Antibody changes at the surface of a Thermococcus ArsR-family regulator

The antibody Fv considered here covers a highly charged patch of loop, strand and helix on its target, an ArsR-family transcription regulator from Thermococcus. Every structure and outcome below is computed, a model's view of the interface with no laboratory measurement behind it.

Target sequence: MLEELARLSRSPLGNPTRLAIALYLLSRERATFVSLRKALKLTAGNLEFHLKTLEEAGIVRTYYGFGRRPRKFVEITEEGIEELREVLKILREVTGDD

Starting Fv: VH: EVQLQESGPSLVKPSQTLSLTCSVTGDSITNDYWSWIRKFPGNKLEYMGYISEHRPTGYHPSLKSRISITRDTSKNQYYLQLNSVTTEDTATYYCARDVYDYWGQGTSVTVSS VL: DIVLTQSPATLSVTPGDSVSLSCRASQSILDNLHWYQQKSHESPRLLIKYASESLSGIPSRFSGSGSGTDFTLSINSVETEDFGMYFCQQSDLRPRTFGGGTKLEIK

Predicted complex (target, then binder):
Amino acid sequence: MLEELARLSRSPLGNPTRLAIALYLLSRERATFVSLRKALKLTAGNLEFHLKTLEEAGIVRTYYGFGRRPRKFVEITEEGIEELREVLKILREVTGDD
Amino acid sequence: EVQLQESGPSLVKPSQTLSLTCSVTGDSITNDYWSWIRKFPGNKLEYMGYISEHRPTGYHPSLKSRISITRDTSKNQYYLQLNSVTTEDTATYYCARDVYDYWGQGTSVTVSS
Amino acid sequence: DIVLTQSPATLSVTPGDSVSLSCRASQSILDNLHWYQQKSHESPRLLIKYASESLSGIPSRFSGSGSGTDFTLSINSVETEDFGMYFCQQSDLRPRTFGGGTKLEIK
């Protein structure tokens, strides 16, 4: 119990916004920055801050596509999927049910 | 200039494995996502799957049990393997870069005894 | 899977007519909708990406609109080289899916 709460507190996905970002990406191969911003109703600056945190943690990767005004893409990494599964497991254990 | 070219057999017997190669020039297959798409008789397009550098290879759920997409980065090629084919797999097969801004010419594959 | 329904299935027009092709998604895909043209004996060609983004080398008579579930490809003053198949494709949710297509043919 206390160990699980501490593990959750240490995770970058323990933050509600970053958890929502990871969950959005899980069912998608990748998303554009614009789609993610619109879907979660975030400001560009707020989303950029959270993506930087997630990228530094190896949970997401961002990059630009081709073209004169290239779109920014966001994808969850294999490590990010593993961390998301761990966080979800903790939430199930702490609540004791579905 | 990105160019993609499919190669492989034009005729495959039922129950055999279809194997196709996509040769890519003008870009590295370690950049972005690289896909296989097929077009059935009657103009129906189906996304089959992709390979990328940073995520596990993804497959259309209806093909998951019999499809494999692999690559050889030293040759800048990626491959489609479709096991246990039936006549329902007769189609023109395309390789494409995501979001499908570059396509190969397509290769027609007939599954027939 | 997200189903994309294109209508009409066939559209018969005279060169010079202006036309609209419809694509409807079974659930919202925001702007993650792309349009392709495929002429006889050719590979598909990307016309419009992300619902409305124009592309270099594509004639300005092609434009896209819509978001969410309802999308339109517009061709202002159809030219003879425009006849062929038109497909929409979504890139939001796995698996990526194509619409059934609209055939643009000469009246």

Heavy- and light-chain residues carry the prefixes H: and L:, numbered sequentially along each chain, and target residues have no prefix. At the outset, the target's R28–E29–R30 loop lies between the antibody chains. The heavy chain extends to R61, E75 and E78, and the light chain to S35, R71 and F73. Each step modifies the parent, meaning the best design so far.

1. The model suggests that H:G58Y, H:V99I, L:N32H and L:D92Y together leave affinity far lower than before. In CDR-L3, tyrosine trades the salt bridge with R28 for hydrogen bonds and packing, while the CDR-L1 histidine loses the hydrogen bond to S35. H:I99 reaches F73, and H:Y58 makes no lasting contact. The polar losses may matter, but no single change can be blamed.

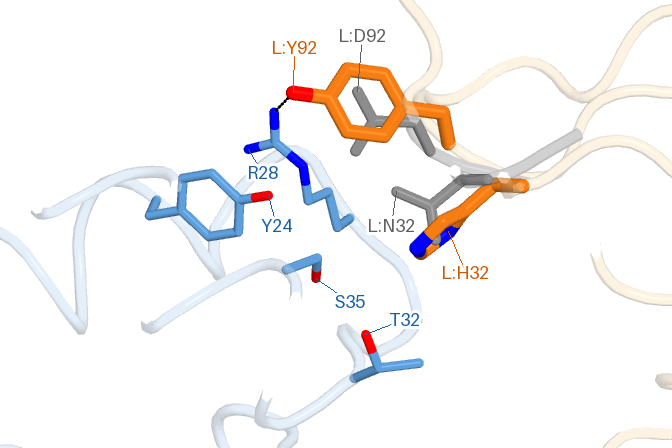
L:D92Y and L:N32H beside R28, T32 and S35, with old side chains gray, new ones orange and target residues blue. Dashes in these pictures mark polar contacts in a single prediction; the text follows the consensus of the predictions, so the two can differ.

2. Relative to the parent, H:D32G, L:L30F, L:D31Y and L:D92E make a poorer predicted binder. L:E92 keeps the R28 salt bridge and adds a hydrogen bond to Y24, and L:F30 extends to A39. However, removing the aspartates H:D32 and L:D31 gives up their salt bridges with R30 and R71, which probably outweighs those gains.

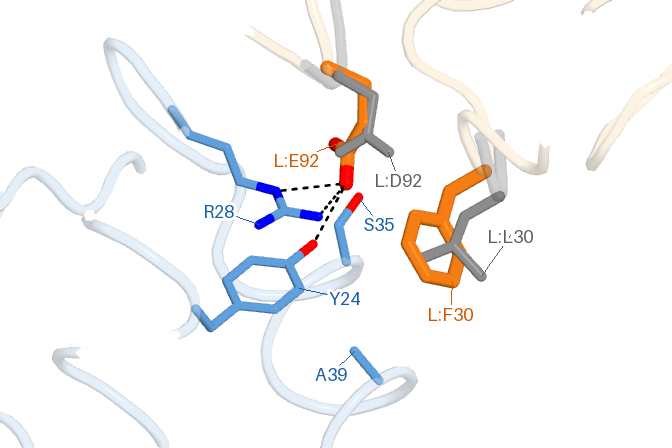
L:D92E and L:L30F with Y24, R28, S35 and A39.

3. The combination H:D98S, L:L30Y, L:Y50F and L:L93P is predicted to leave a far poorer binder. The model cannot place the antibody with confidence, so there are no new contacts to read. In the parent, H:D98 pairs with R30, L:L30 rests on S35, L:Y50 lies against T32, R71 and F73, and L:L93 covers S27 and R28.

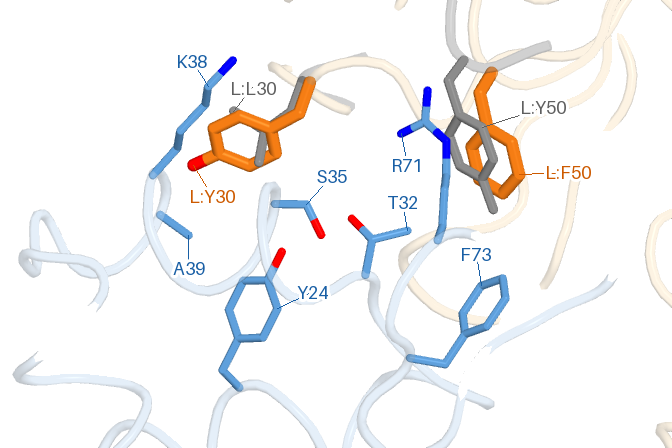
L:Y50F and L:L30Y near T32, S35, R71 and F73.

4. Under H:Y50S, H:P56F, L:L30M and L:L93K, the modelled interface becomes weaker. Serine replaces packing on E29 with a hydrogen bond, and methionine adds contact with Y24 and A39. But H:F56 only grazes E78, where proline sat snugly, and L:K93 brings a positive charge beside R28, a plausible source of repulsion.

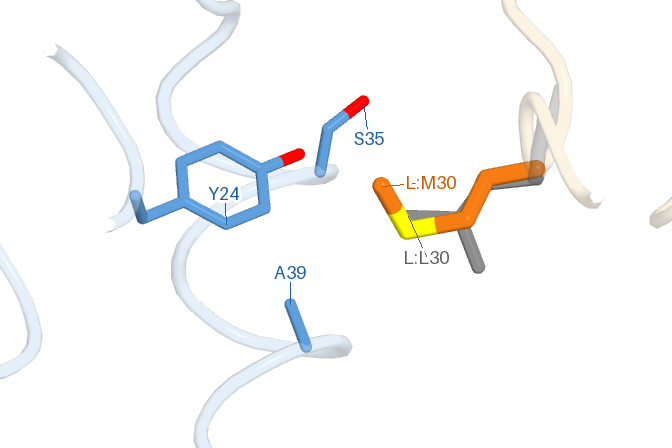
L:L30M with Y24, S35 and A39.

5. The binder carrying only L:N32H is predicted to underperform the parent. Histidine keeps the hydrogen bond to S35 and packs against it. Elsewhere, H:Y100 gains a hydrogen bond to R30 while H:Y47 loses one to E29. These contacts offer no clear explanation for the decline.

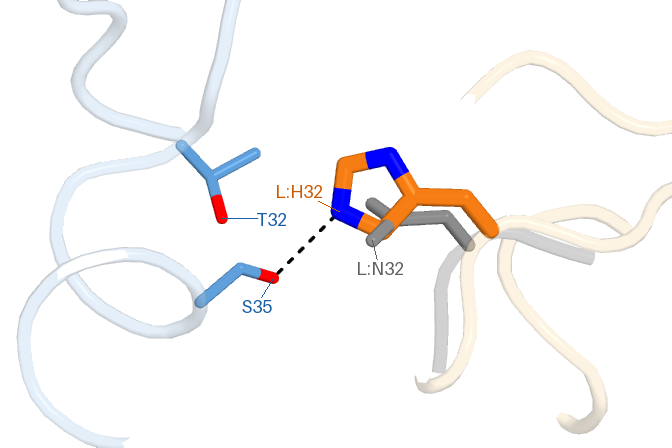
L:N32H beside T32 and S35.

6. The model suggests that H:R55Q, H:D98S, L:L93P and L:R94K lower affinity. Serine reduces the R30 salt bridge to a hydrogen bond, and proline largely withdraws from S27 and R28. Lysine lacks arginine's hydrogen bonds to the L26 and R28 backbone, while glutamine bonds to the E29 and I76 backbone but gives up packing. The hold on the central loop appears to loosen.

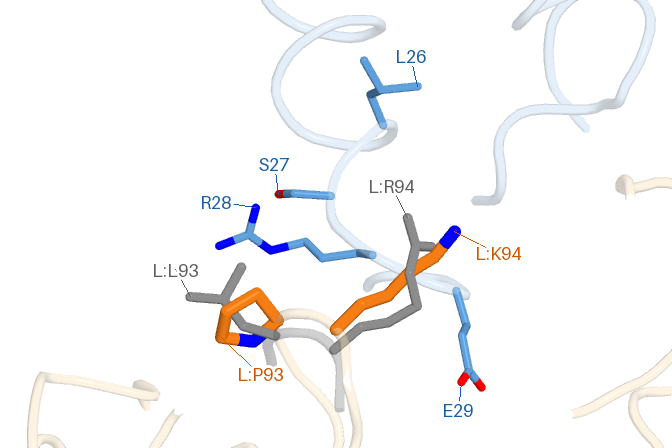
L:R94K and L:L93P along L26, S27, R28 and E29.

7. Relative to the parent, H:Y33D, H:R55W, H:R97P and L:N32T make a much poorer predicted binder, with no reliable placement on the target. H:Y33 and H:R55 had both engaged E29 and E75, H:R97 touched F66, and L:N32 bonded to S35. An aspartate facing those glutamates could be repelled, though that is only an inference.

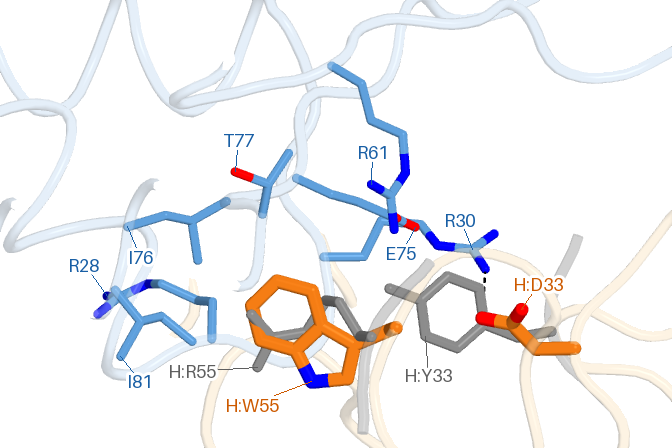
H:R55W and H:Y33D near R28, R30, E75 and I76.

8. Together, H:D27A, H:Y33R, H:Y50D and H:H54N are predicted to leave a poorer binder. H:R33 forms salt bridges with E29 and E75, but H:D50, in CDR-H2, puts a negative charge next to E29 and may cancel the benefit. H:N54 still packs on R61, and H:27 stays off the interface.

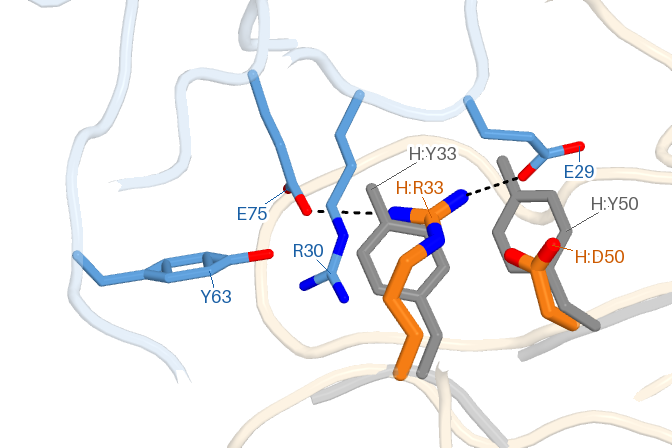
H:Y33R and H:Y50D with E29, R30 and E75.

9. Under L:Y50E alone, the predicted interface weakens. This CDR-L2 tyrosine spans T32, R71 and F73, whereas glutamate reaches only R71. It forms a salt bridge there, but L:D31 switches from R71 to K38. The broad aromatic contact seems worth more than another acid at this site.

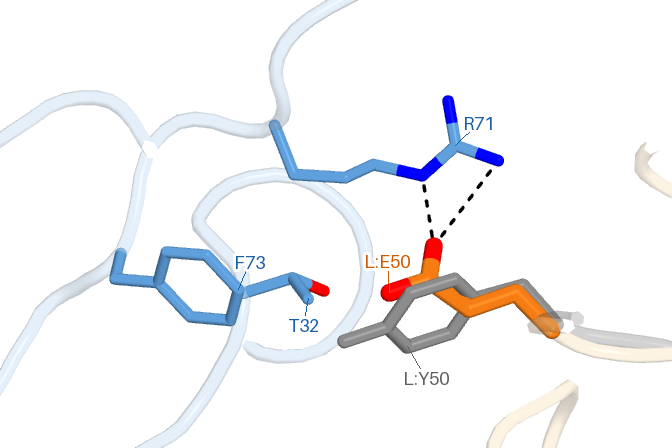
L:Y50E beside T32, R71 and F73.

10. The binder carrying H:H54S, H:V99Y, L:L30D and L:D92Y is expected to bind far less well than the parent. No dependable complex emerges. The replaced residues had packed on R61, brushed R30, packed on S35 and paired with R28, respectively, and the cause cannot be located among them.

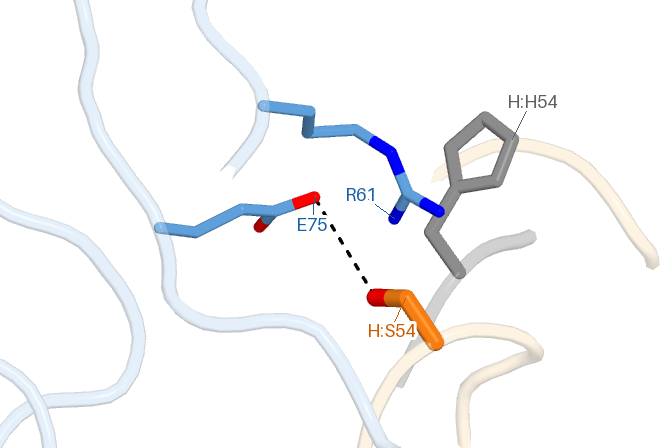
H:H54S near R61 and E75.

11. The model suggests that H:V99F, L:L30D, L:N32H and L:D92Y raise affinity, and this design becomes the parent. In CDR-H3, phenylalanine packs on R30 and F73, where valine only brushed R30. L:D30 replaces leucine's packing with a hydrogen bond to S35 and a salt bridge with K38, while L:H32 moves to T32. L:Y92 again exchanges the R28 salt bridge for hydrogen bonds and packing. Step 1 shares these last two changes, so H:F99 and L:D30 are plausible contributors, but neither is isolated, and L:D30 also appears in step 10.

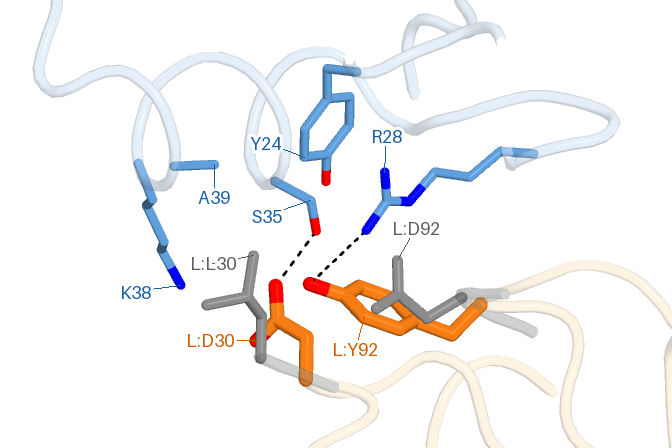
L:D92Y and L:L30D with R28, S35 and K38.

12. Relative to this new parent, H:H54Y makes an about equivalent predicted binder and is not retained. Tyrosine loses histidine's hydrogen bond to R61 but preserves the packing there and the main-chain hydrogen bond with E78. Either ring seems adequate.

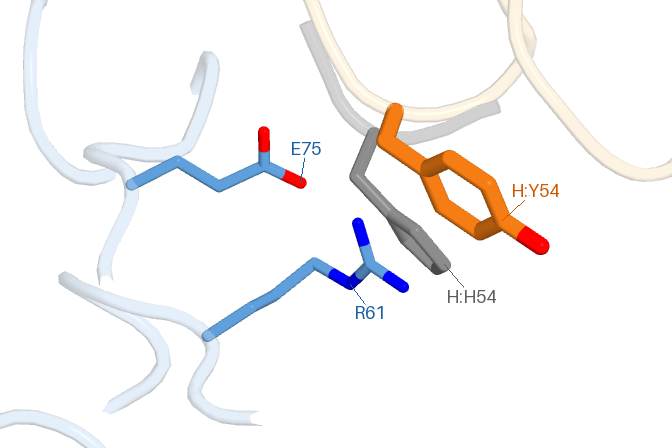
H:H54Y beside R61 and E75.

13. Combining H:H54Y with H:G58Y, H:D101E and L:E53D is predicted to give a better binder, and all four are carried forward. H:Y54 behaves as before, and neither H:Y58 nor H:E101 holds a steady contact. The shorter L:D53 keeps the R71 salt bridge and packs against it. H:F99 now also reaches Y63 and G65, although L:Y92 loses packing on R28. Since H:H54Y alone is neutral, the gain probably involves the other changes, perhaps by reseating the loops.

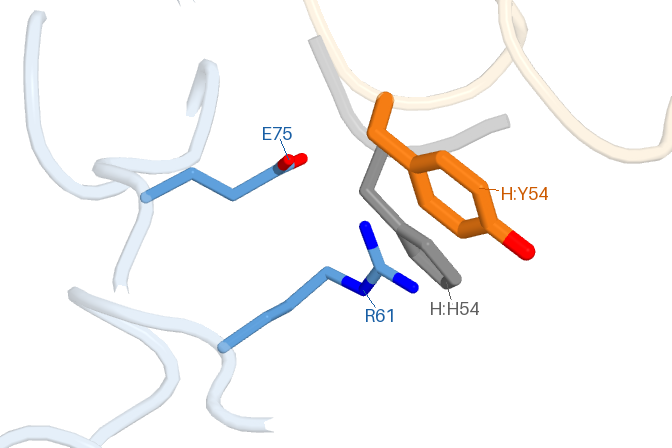
H:H54Y with R61 and E75.

14. Under H:Y50N, the modelled interface becomes stronger, and the change joins the parent. Asparagine donates a hydrogen bond to E29, where tyrosine only packed. Nearby, H:R55 leaves the E29 and I76 backbone for that of L26. A neutral donor plausibly suits this carboxylate better than the aspartate of step 8. Serine makes such a bond in step 4, but its companion changes obscure any benefit.

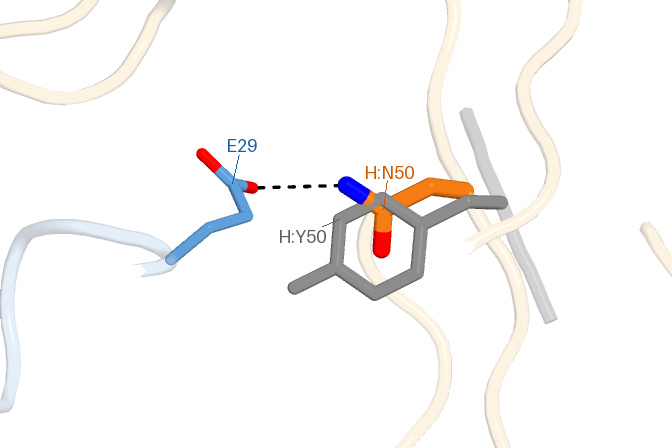
H:Y50N beside E29.

15. The binder carrying H:Y54S, H:Y100P, L:H32D and L:D53E is predicted to fall far below the parent. Serine keeps the main-chain bond with E78 but leaves R61, proline leaves F66, and aspartate leaves T32. L:E53 still pairs with R71. H:F99 also loses R30, Y63 and G65, perhaps because the adjacent proline reshapes CDR-H3. Lost ring packing is the common thread.

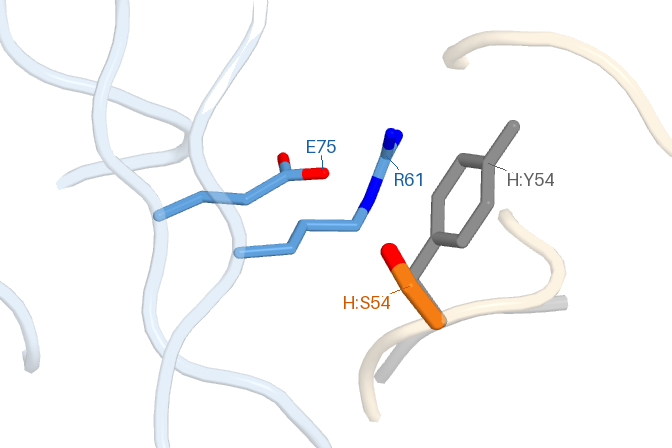
H:Y54S near R61 and E75.

The best design is the one from step 14, predicted to bind far better than the starting Fv, with a confidently modelled interface. It carries H:Y50N, H:H54Y, H:G58Y, H:V99F, H:D101E, L:L30D, L:N32H, L:E53D and L:D92Y.

Final Fv: VH: EVQLQESGPSLVKPSQTLSLTCSVTGDSITNDYWSWIRKFPGNKLEYMGNISEYRPTYYHPSLKSRISITRDTSKNQYYLQLNSVTTEDTATYYCARDFYEYWGQGTSVTVSS VL: DIVLTQSPATLSVTPGDSVSLSCRASQSIDDHLHWYQQKSHESPRLLIKYASDSLSGIPSRFSGSGSGTDFTLSINSVETEDFGMYFCQQSYLRPRTFGGGTKLEIK

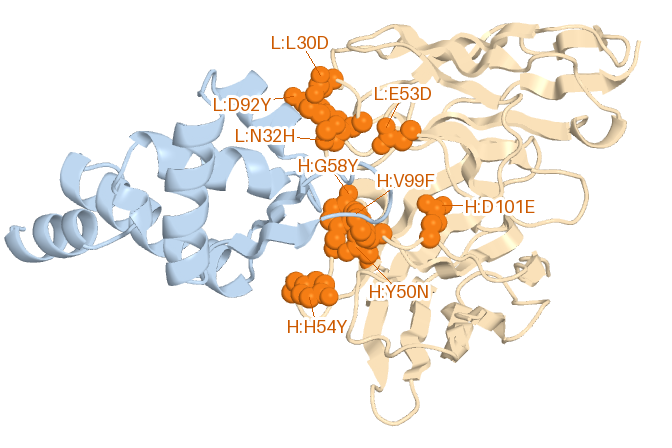
The final complex, with the target pale blue, the binder pale orange and side chains that differ from the start as orange spheres.

For this target, the predictions favor matching the charges of the central loop. R30 takes the acids H:D32 and H:D98, while E29 takes the bases L:R94 and L:R96 and a neutral donor at H:50. H:R55 and L:Y92 hydrogen-bond to the loop's backbone. Further out, L:D31 and L:D53 pair with R71, and L:D30 with K38.

Aromatic side chains supply much of the packing: L:Y50 over T32, R71 and F73, H:F99 over R30, Y63, G65 and F73, H:Y33 at E29 and E75, H:Y100 at F66, and either histidine or tyrosine at H:54 against R61.

The predictions disfavor trading the L:Y50 ring for an acid. More tentatively, since these changes come in groups, they argue against removing the acids facing R30 and R71, placing like charges beside R28 or E29, and putting proline into CDR-H3 or CDR-L3.